# Mutations at the interface between a nanobody and a DUF2726 domain-containing protein

The starting design was a nanobody (VHH) of 113 residues, modelled against a DUF2726 domain-containing protein from Alphaproteobacteria. All structures and effects on binding described here were computed, and none was tested by experiment.

Target sequence: MNKSETRVFAALERAVSEESPRWRVMAQVSLGEILASPNEEAYRAINSKRVDFLLIDEAGMPLHAIEYQGAGHHQGSAAARDAVKREALRRAEIGYIEVMPGDTPSELKGLITKLVAKQKNGSILPA

Starting nanobody: DVQLVESGGGLVQPGGSLRLSCAASESISRGYLMAWYRQGPGEQRELVAVINSRGNTGYADSVKGRFTISRDNAKNMVYLLMSNLRPEDTAVYYCNRIGYRPWGQGTQVTVSS

Structure prediction before any mutation:
């Protein structure tokens, strides 16, 4: 991970610890580590693809892949977003979220808060 | 068709240690994120440790410094070494691949004086 990605990872870990401590964030996850492959050829095709960060829920399910926009540092890397990666994540019902270099820790926490609230999908219970 | 078998649980006194083992088929374990979970009475199953195919690990805050996840890819085995056990570690422990829905039977760990 580069320095910017390390900062984002730390902010995401802190946000998850505060907002949903049973969730886990992992860095630099290959698609082959989280997706089923029907054969060796399919495995090699997806195992070469990575997501910068992965949120995993308390039941052990991958929820969201988070990509740091600008991780490639070139215009070509933005245009080269991998259609295979996005489609594989879509088929697996894993969210695809992009974050920017300028996103603050507060904004990243807000993202996690929103995702946790959406996942619970319920009324607020009396105390 | 369940391809996961957890073992190594038992009754242990507080402060004790146990090593859990997970025998998994190659189709479940090879090259994947593997994890240990636990479920206490009346509680939801929670992830306690995760390990990727390269040996990088992650832990729940409640077990950091006490539990160690490891894997032996050649044997399709995943382990959880639990040290300095506490009564609140009492649970059924499950091993699984991240994102895989079928669960094994689990192995009971009971920490009691």
């Amino acid at each position: 991970m580069n320095k910017s990605e390390t900062r984002v990872f730390a902010a995401l870990e802190r946000a998850v610890s505060e907002e949903s401590p049973r969730w886990r964030v992992m860095a630099q996850v290959s698609l082959g580590e989280i997706l089923a492959s029907p054969n060796e050829e399919a495995y090699r095709a997806i195992n070469s693809k990575r997501v910068d960060f992965l949120l995993i829920d308390e039941a052990g399910m991958p929820l969201h892949a988070i990509e740091y926009q600008g991780a490639g540092h070139h215009q070509g890397s933005a245009a080269a977003r991998d259609a295979v990666k996005r489609e594989a994540l879509r088929r697996a019902e894993i969210g695809y979220i992009e974050v920017m270099p300028g996103d603050t820790p507060s904004e990243l926490k807000g993202l996690i808060t929103k995702l946790v609230a959406k996942q619970k999908n319920g009324s607020i219970l009396p105390a | 068709d369940v391809q996961l078998v957890e073992s190594g649980g038992g009754l242990v006194q507080p402060g004790g240690s146990l090593r859990l083992s997970c025998a998994a088929s190659e189709s479940i374990s090879r090259g994947y994120l593997m994890a240990w979970y636990r479920q206490g009475p009346g509680e939801q199953r929670e992830l306690v440790a995760v390990i990727n195919s390269r040996g990088n690990t992650g832990y729940a805050d409640s077990v950091k410094g006490r539990f160690t996840i490891s894997r032996d890819n050649a044997k399709n085995m995943v382990y959880l070494l639990m040290s300095n056990l506490r009564p609140e570690d009492t649970a059924v422990y499950y091993c699984n691949r991240i994102g895989y829905r079928p669960w094994g039977q689990g192995t009971q760990v009971t920490v009691s004086s």

Numbering runs sequentially along each chain and follows no antibody scheme. In CDR1, R30 formed a salt bridge with target E40, Y32 rested against target G32 and E33, and L33 lay among target M26, V29, E33 and I34, sharing a backbone hydrogen bond with E33. In CDR2, V50 touched target M26, N52 and S53 engaged target E33, and R54 sat near the like charge of target R50.

Framework Y37 and CDR3 met the target loop around G60. Binder I98 contacted target I56, G60 and P62, G99 bonded backbone to backbone with G60, and R101 leaned on M61. Each mutant was made from, and compared with, the current lead, the best design up to that point.

## Y32F

The Y32F mutant looked like a better binder than the starting design in the predictions. Without its hydroxyl, this CDR1 ring kept its contact with target E33 but left G32, while binder S53 settled against E33. The hydroxyl had made no hydrogen bond to the target, so removing it may have spared the cost of shielding a polar group from water. Y32F was carried forward.

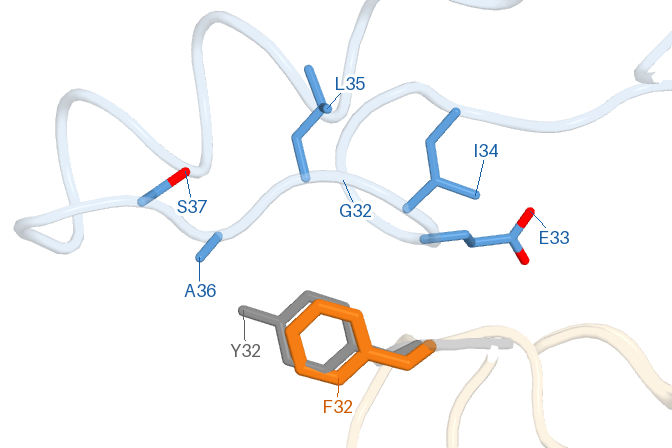
Y32F near target G32, E33 and A36, with the old side chain in gray, the new one in orange and target residues in blue. Each close-up shows one of several predicted models, with close polar atoms joined by dashes; some don't hold up in repeat predictions, and the text doesn't count them.

## R97V

R97V was predicted to be highly detrimental to binding relative to the current lead. This CDR3 arginine had only grazed target I34, L35 and A36, yet with valine the complex could not be modelled reliably. Such light contacts did not explain the loss; the arginine may have supported the shape of CDR3.

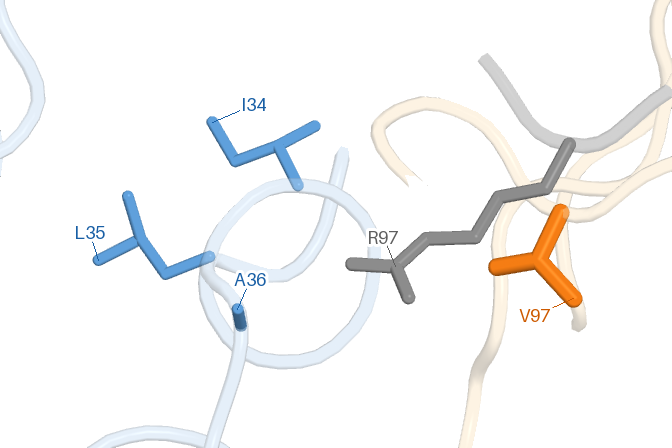
R97V beside target I34, L35 and A36.

## G58N

G58N yielded a binder expected to grip the target more firmly. The CDR2 glycine had only brushed target M26, whereas asparagine hydrogen-bonded to E13, on a target helix, and to the backbone of V25, on a strand. A short amide can both donate and accept hydrogen bonds, which apparently suited this polar spot. The mutation joined Y32F in the current lead.

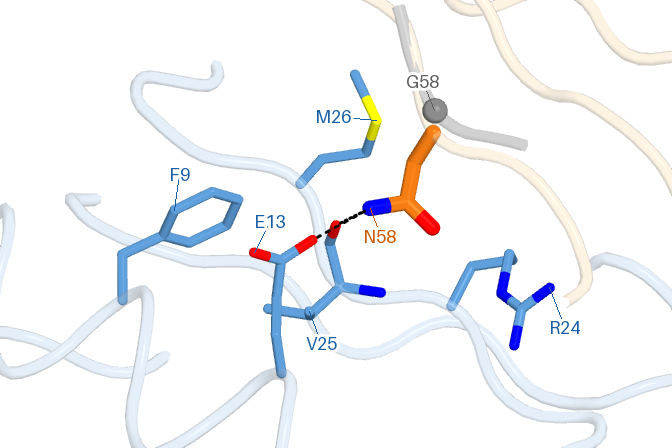
G58N with target E13, V25 and M26.

## L33Y/S53M

With L33Y and S53M swapped in, the nanobody became a much weaker binder by prediction. Binder L33 in CDR1 had lain against target E33 and I34, and S53 in CDR2 had hydrogen-bonded to E33 through both backbone and side chain. No dependable binding mode emerged for the mutant. Tyrosine may have crowded the site, and methionine lacks the serine hydroxyl, but their effects could not be separated.

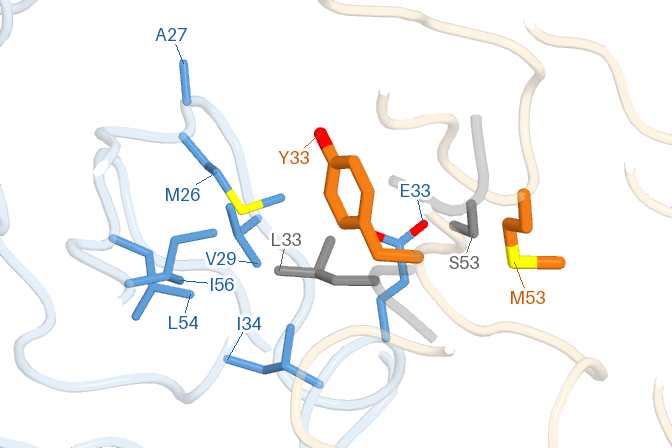
L33Y/S53M near target M26, V29, E33 and I34.

## G31N

For G31N, predicted affinity showed no departure from the current lead. The CDR1 glycine had skirted target G32 and E33; asparagine instead formed a hydrogen bond with target Y43, and binder L33 gained contact with M26. The new bond perhaps only replaced one with water, and the mutation was not kept.

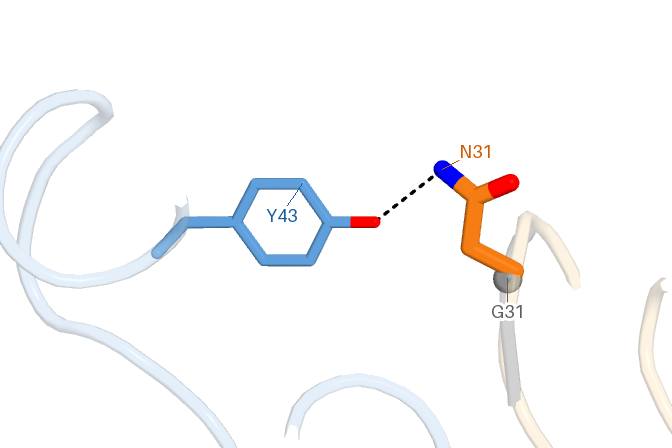
G31N and target Y43.

## R101D

The R101D mutant probably bound less strongly, according to the model. In CDR3, arginine had rested on target M61, but aspartate found no lasting partner. Binder S53 also lost its close packing with target E33, and a new salt bridge from binder E46 to target R22 did not compensate. Aspartate was plausibly too short and polar to cover the methionine.

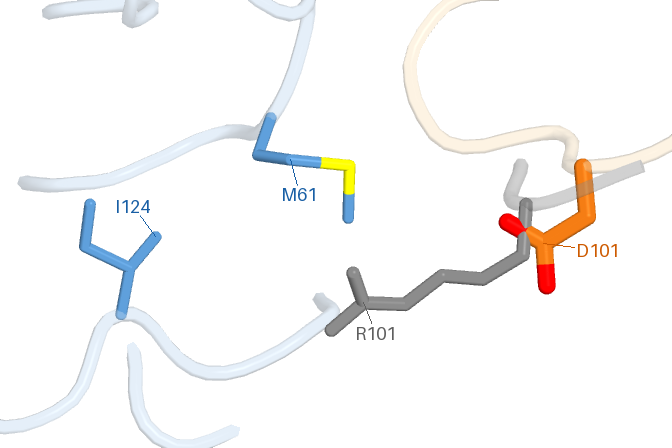
R101D near target M61 and I124.

## F32W

As modelled, F32W looked like neither a better nor a worse binder than the current lead. Phenylalanine by then touched target E33 and A36, while tryptophan retained only E33. The larger ring was accommodated but found no additional surface, so F32 stayed.

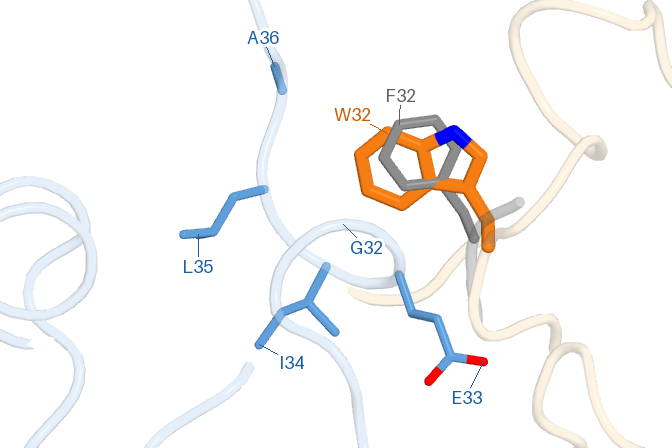
F32W alongside target E33 and A36.

## N58Y/G99P

N58Y/G99P was computed to be severely detrimental to binding. The mutant could not be placed on the target with any certainty. Tyrosine removed the CDR2 amide that had bonded to target E13 and V25, while proline, which has no backbone NH, replaced the CDR3 glycine bonded to the backbone of target G60. Either change could have been responsible.

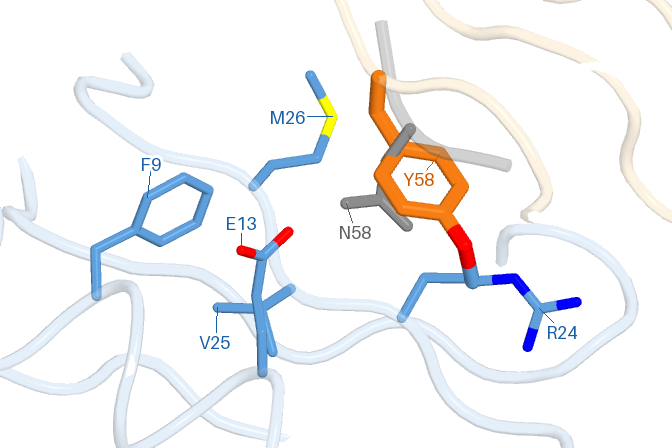
The N58Y mutation of this pair, with target E13, V25 and M26.

## R54K

R54K gave a binder predicted to hold the target about as firmly as the current lead. The CDR2 arginine had hydrogen-bonded to the backbone of target Q28; lysine lost that bond and remained close to the positive charge of target R50. The bond therefore seemed to contribute little, and any repulsion went unrelieved. Arginine was retained.

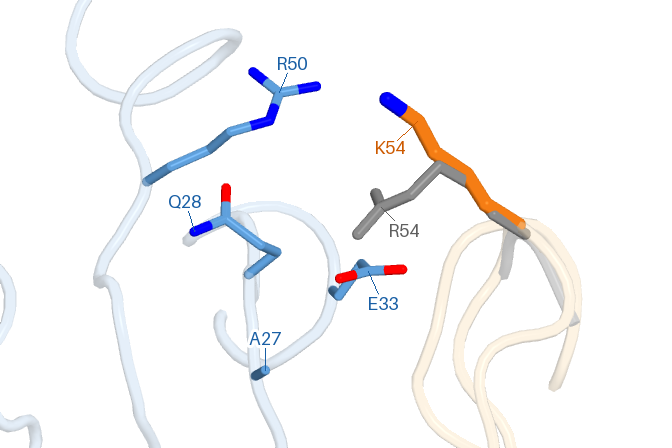
R54K near target Q28 and R50.

## N52G/G99R

Introducing N52G and G99R produced a stronger binder in the calculations. In CDR2, glycine kept only a trace of the asparagine's contact with target M26 and E33. In CDR3, arginine preserved the backbone bond to target G60, stretched across L35, M61, P62 and A92, and hydrogen-bonded to the A92 backbone. Binder Y37 also reached target A59.

Arginine's long hydrocarbon stem and polar tip seemed well matched to that surface, but the improvement could not be assigned to either mutation alone. Both were carried forward.

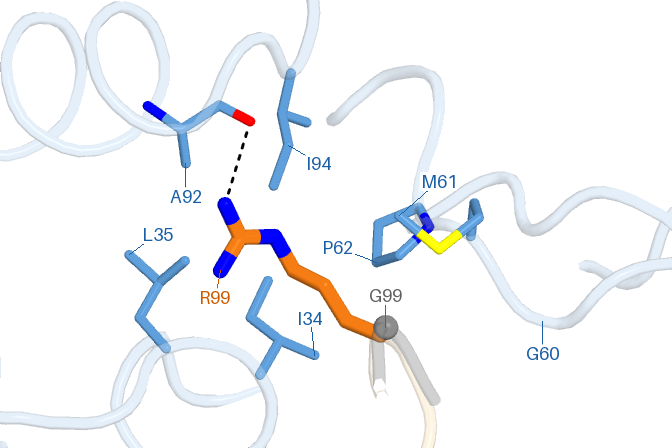
The G99R mutation of this pair, with target L35, G60, M61, P62 and A92.

## G52P

Predicted affinity for G52P declined steeply from the current lead. Proline pressed against target M26, where glycine had lightly touched M26 and E33, and contacts shifted well beyond CDR2. Binder F32, Y37 and V50 lost target A36, G60 and R24, respectively. Meanwhile, Y37 bonded to the backbone of target A59, and binder L47 bonded to that of E58 and met G60. The rigid ring may have distorted CDR2 and reseated the nanobody less favorably.

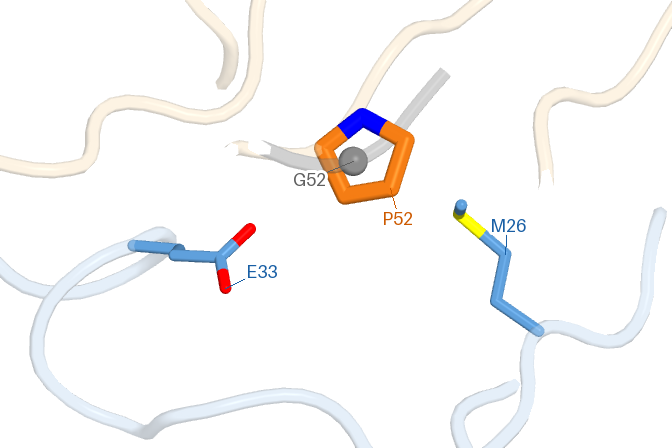
G52P beside target M26 and E33.

## R99K

The R99K mutant was expected to bind about as strongly as the current lead. Lysine kept the backbone bond to target G60 and the contacts with M61 and P62, but gave up L35 and A92, including the hydrogen bond. The arginine's extra reach thus appeared dispensable, although R99 remained in the current lead.

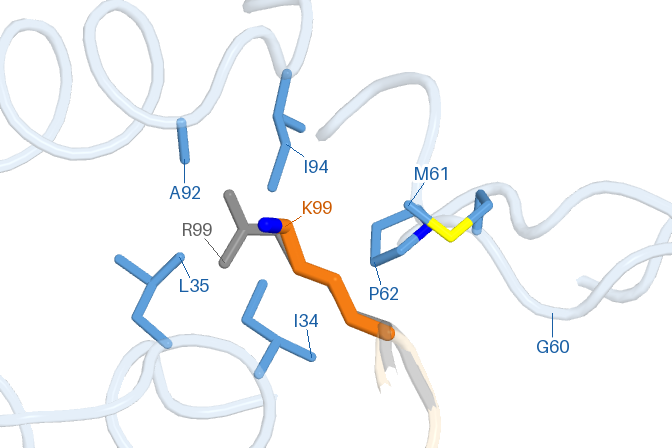
R99K with target L35, G60, M61, P62 and A92.

## F32K/R99G

F32K/R99G appeared in the predictions to be no better or worse a binder than the current lead. In CDR1, lysine still lay against target E33 and traded the A36 contact for hydrogen bonds to the backbone of G32 and L35. In CDR3, glycine kept only the backbone bond to target G60, and binder Y37 lost A59.

The lysine's gains may have offset the loss of arginine, or the side chain at position 99 may have mattered less than its contacts suggested. Neither mutation was adopted.

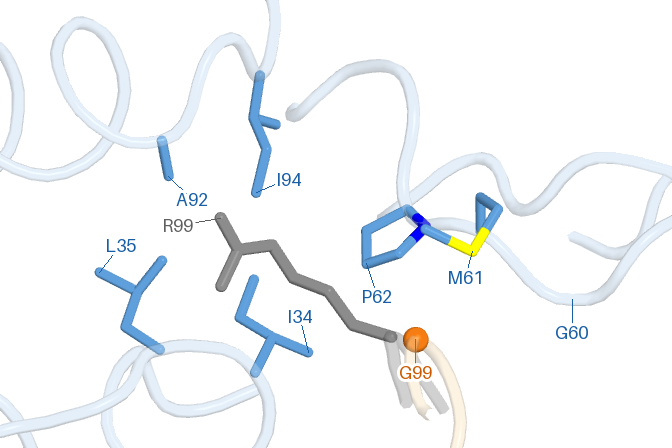
The R99G mutation of this pair, near target L35, G60, M61, P62 and A92.

## L33V

L33V was predicted to be neutral for binding. The shorter CDR1 side chain no longer reached target V29 or I34, but it still touched M26 and E33, and the backbone bond to E33 survived. These remaining contacts apparently sufficed. Leucine stayed in place.

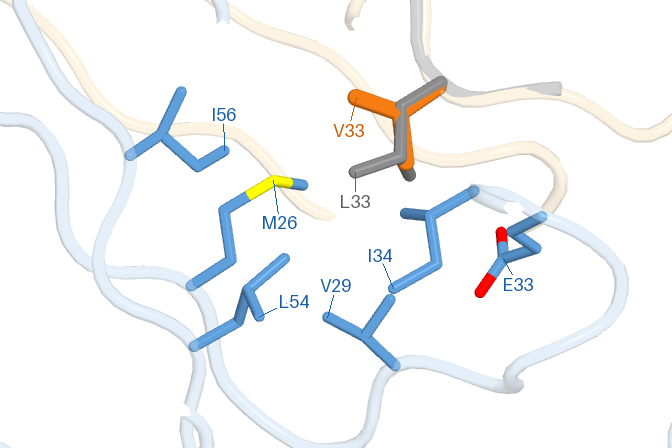
L33V among target M26, V29, E33 and I34.

## S53K

S53K yielded a nanobody whose modelled grip matched that of the current lead. This CDR2 lysine lost the serine's side-chain bond to target E33, kept the backbone bond and packing, and hydrogen-bonded to target N47. Elsewhere, binder E46 gained a salt bridge with target R22, binder R54 lost one with E33, and R99 no longer lay against target A92. The exchanges seemed to balance, and serine was kept.

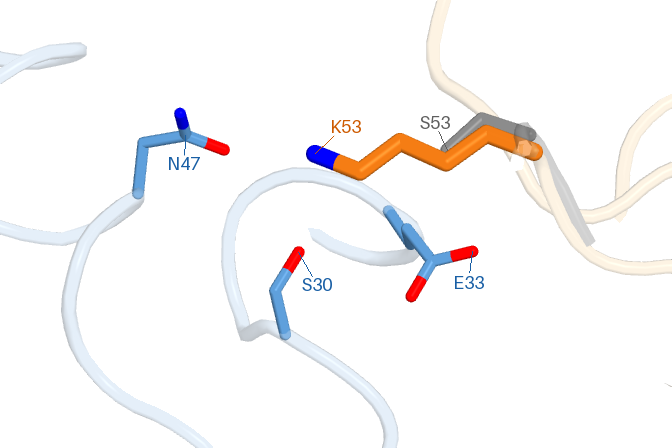
S53K near target E33 and N47.

## R99W

With R99W swapped in, the design ended up a far weaker binder by computation. Tryptophan still touched target M61 and P62, but lost L35, A92 and the backbone bond to G60. Binder F32, V50 and S53 also lost packing with target A36, R24 and E33, respectively, while binder L47 bonded to the backbone of target E58 and N58 met R24.

Glycine, lysine and arginine had all preserved the G60 bond. The bulky indole may therefore have pushed CDR3 off the target loop and shifted the whole interface.

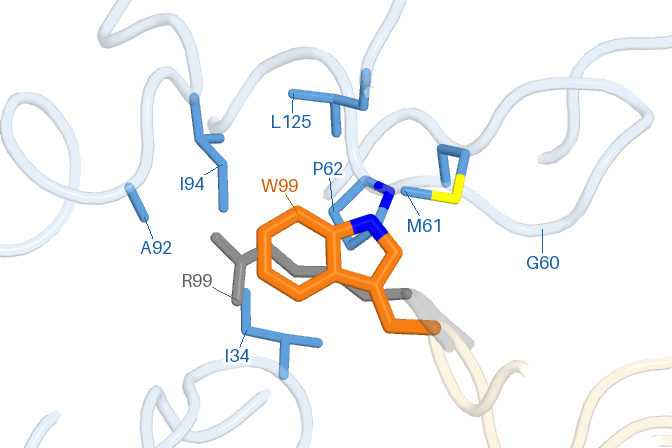
R99W with target G60, M61, P62 and A92.

## The final design: Y32F/N52G/G58N/G99R

The best design overall carried Y32F/N52G/G58N/G99R. It was predicted to bind far better than the starting nanobody, and its interface was modelled with confidence.

Final nanobody: DVQLVESGGGLVQPGGSLRLSCAASESISRGFLMAWYRQGPGEQRELVAVIGSRGNTNYADSVKGRFTISRDNAKNMVYLLMSNLRPEDTAVYYCNRIRYRPWGQGTQVTVSS

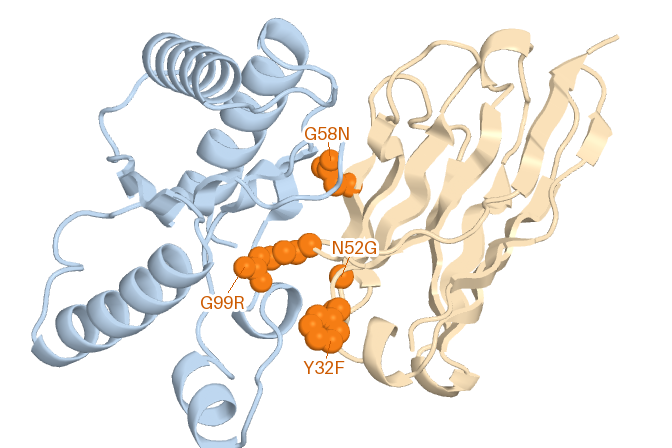
The final complex, with the target in pale blue, the binder in pale orange and side chains that differ from the start as orange spheres.

## What the predictions favored against this target

The predictions favored a binder that joined the patch around target M26 and E33 to the loop around target G60, with main-chain hydrogen bonds at both. At the first site, binder position 33 suited an aliphatic leucine or valine. Position 32 did better with phenylalanine than tyrosine, with nothing gained from tryptophan, and position 53 accepted serine or lysine. Nearby, asparagine at binder position 58 was preferred to glycine, linking target E13 to the V25 backbone. Binder L47, V50, Y59 and D61 extended this edge over target S17, R24, M26 and E58, but were never varied.

At the second site, binder Y37 and I98 supplied packing, and position 99 was best filled by a flexible residue that preserved the backbone bond to target G60. Arginine and lysine served equally, and glycine was tolerated alongside F32K. The models also favored keeping binder R97 and R101.

The mutations to avoid, on these predictions, were proline at binder position 52, tryptophan at 99, valine at 97 and aspartate at 101, together with the pairs L33Y/S53M and N58Y/G99P. Added hydrogen bonds did not always help, and bulky or rigid residues near the main-chain bonds accompanied most of the largest predicted losses.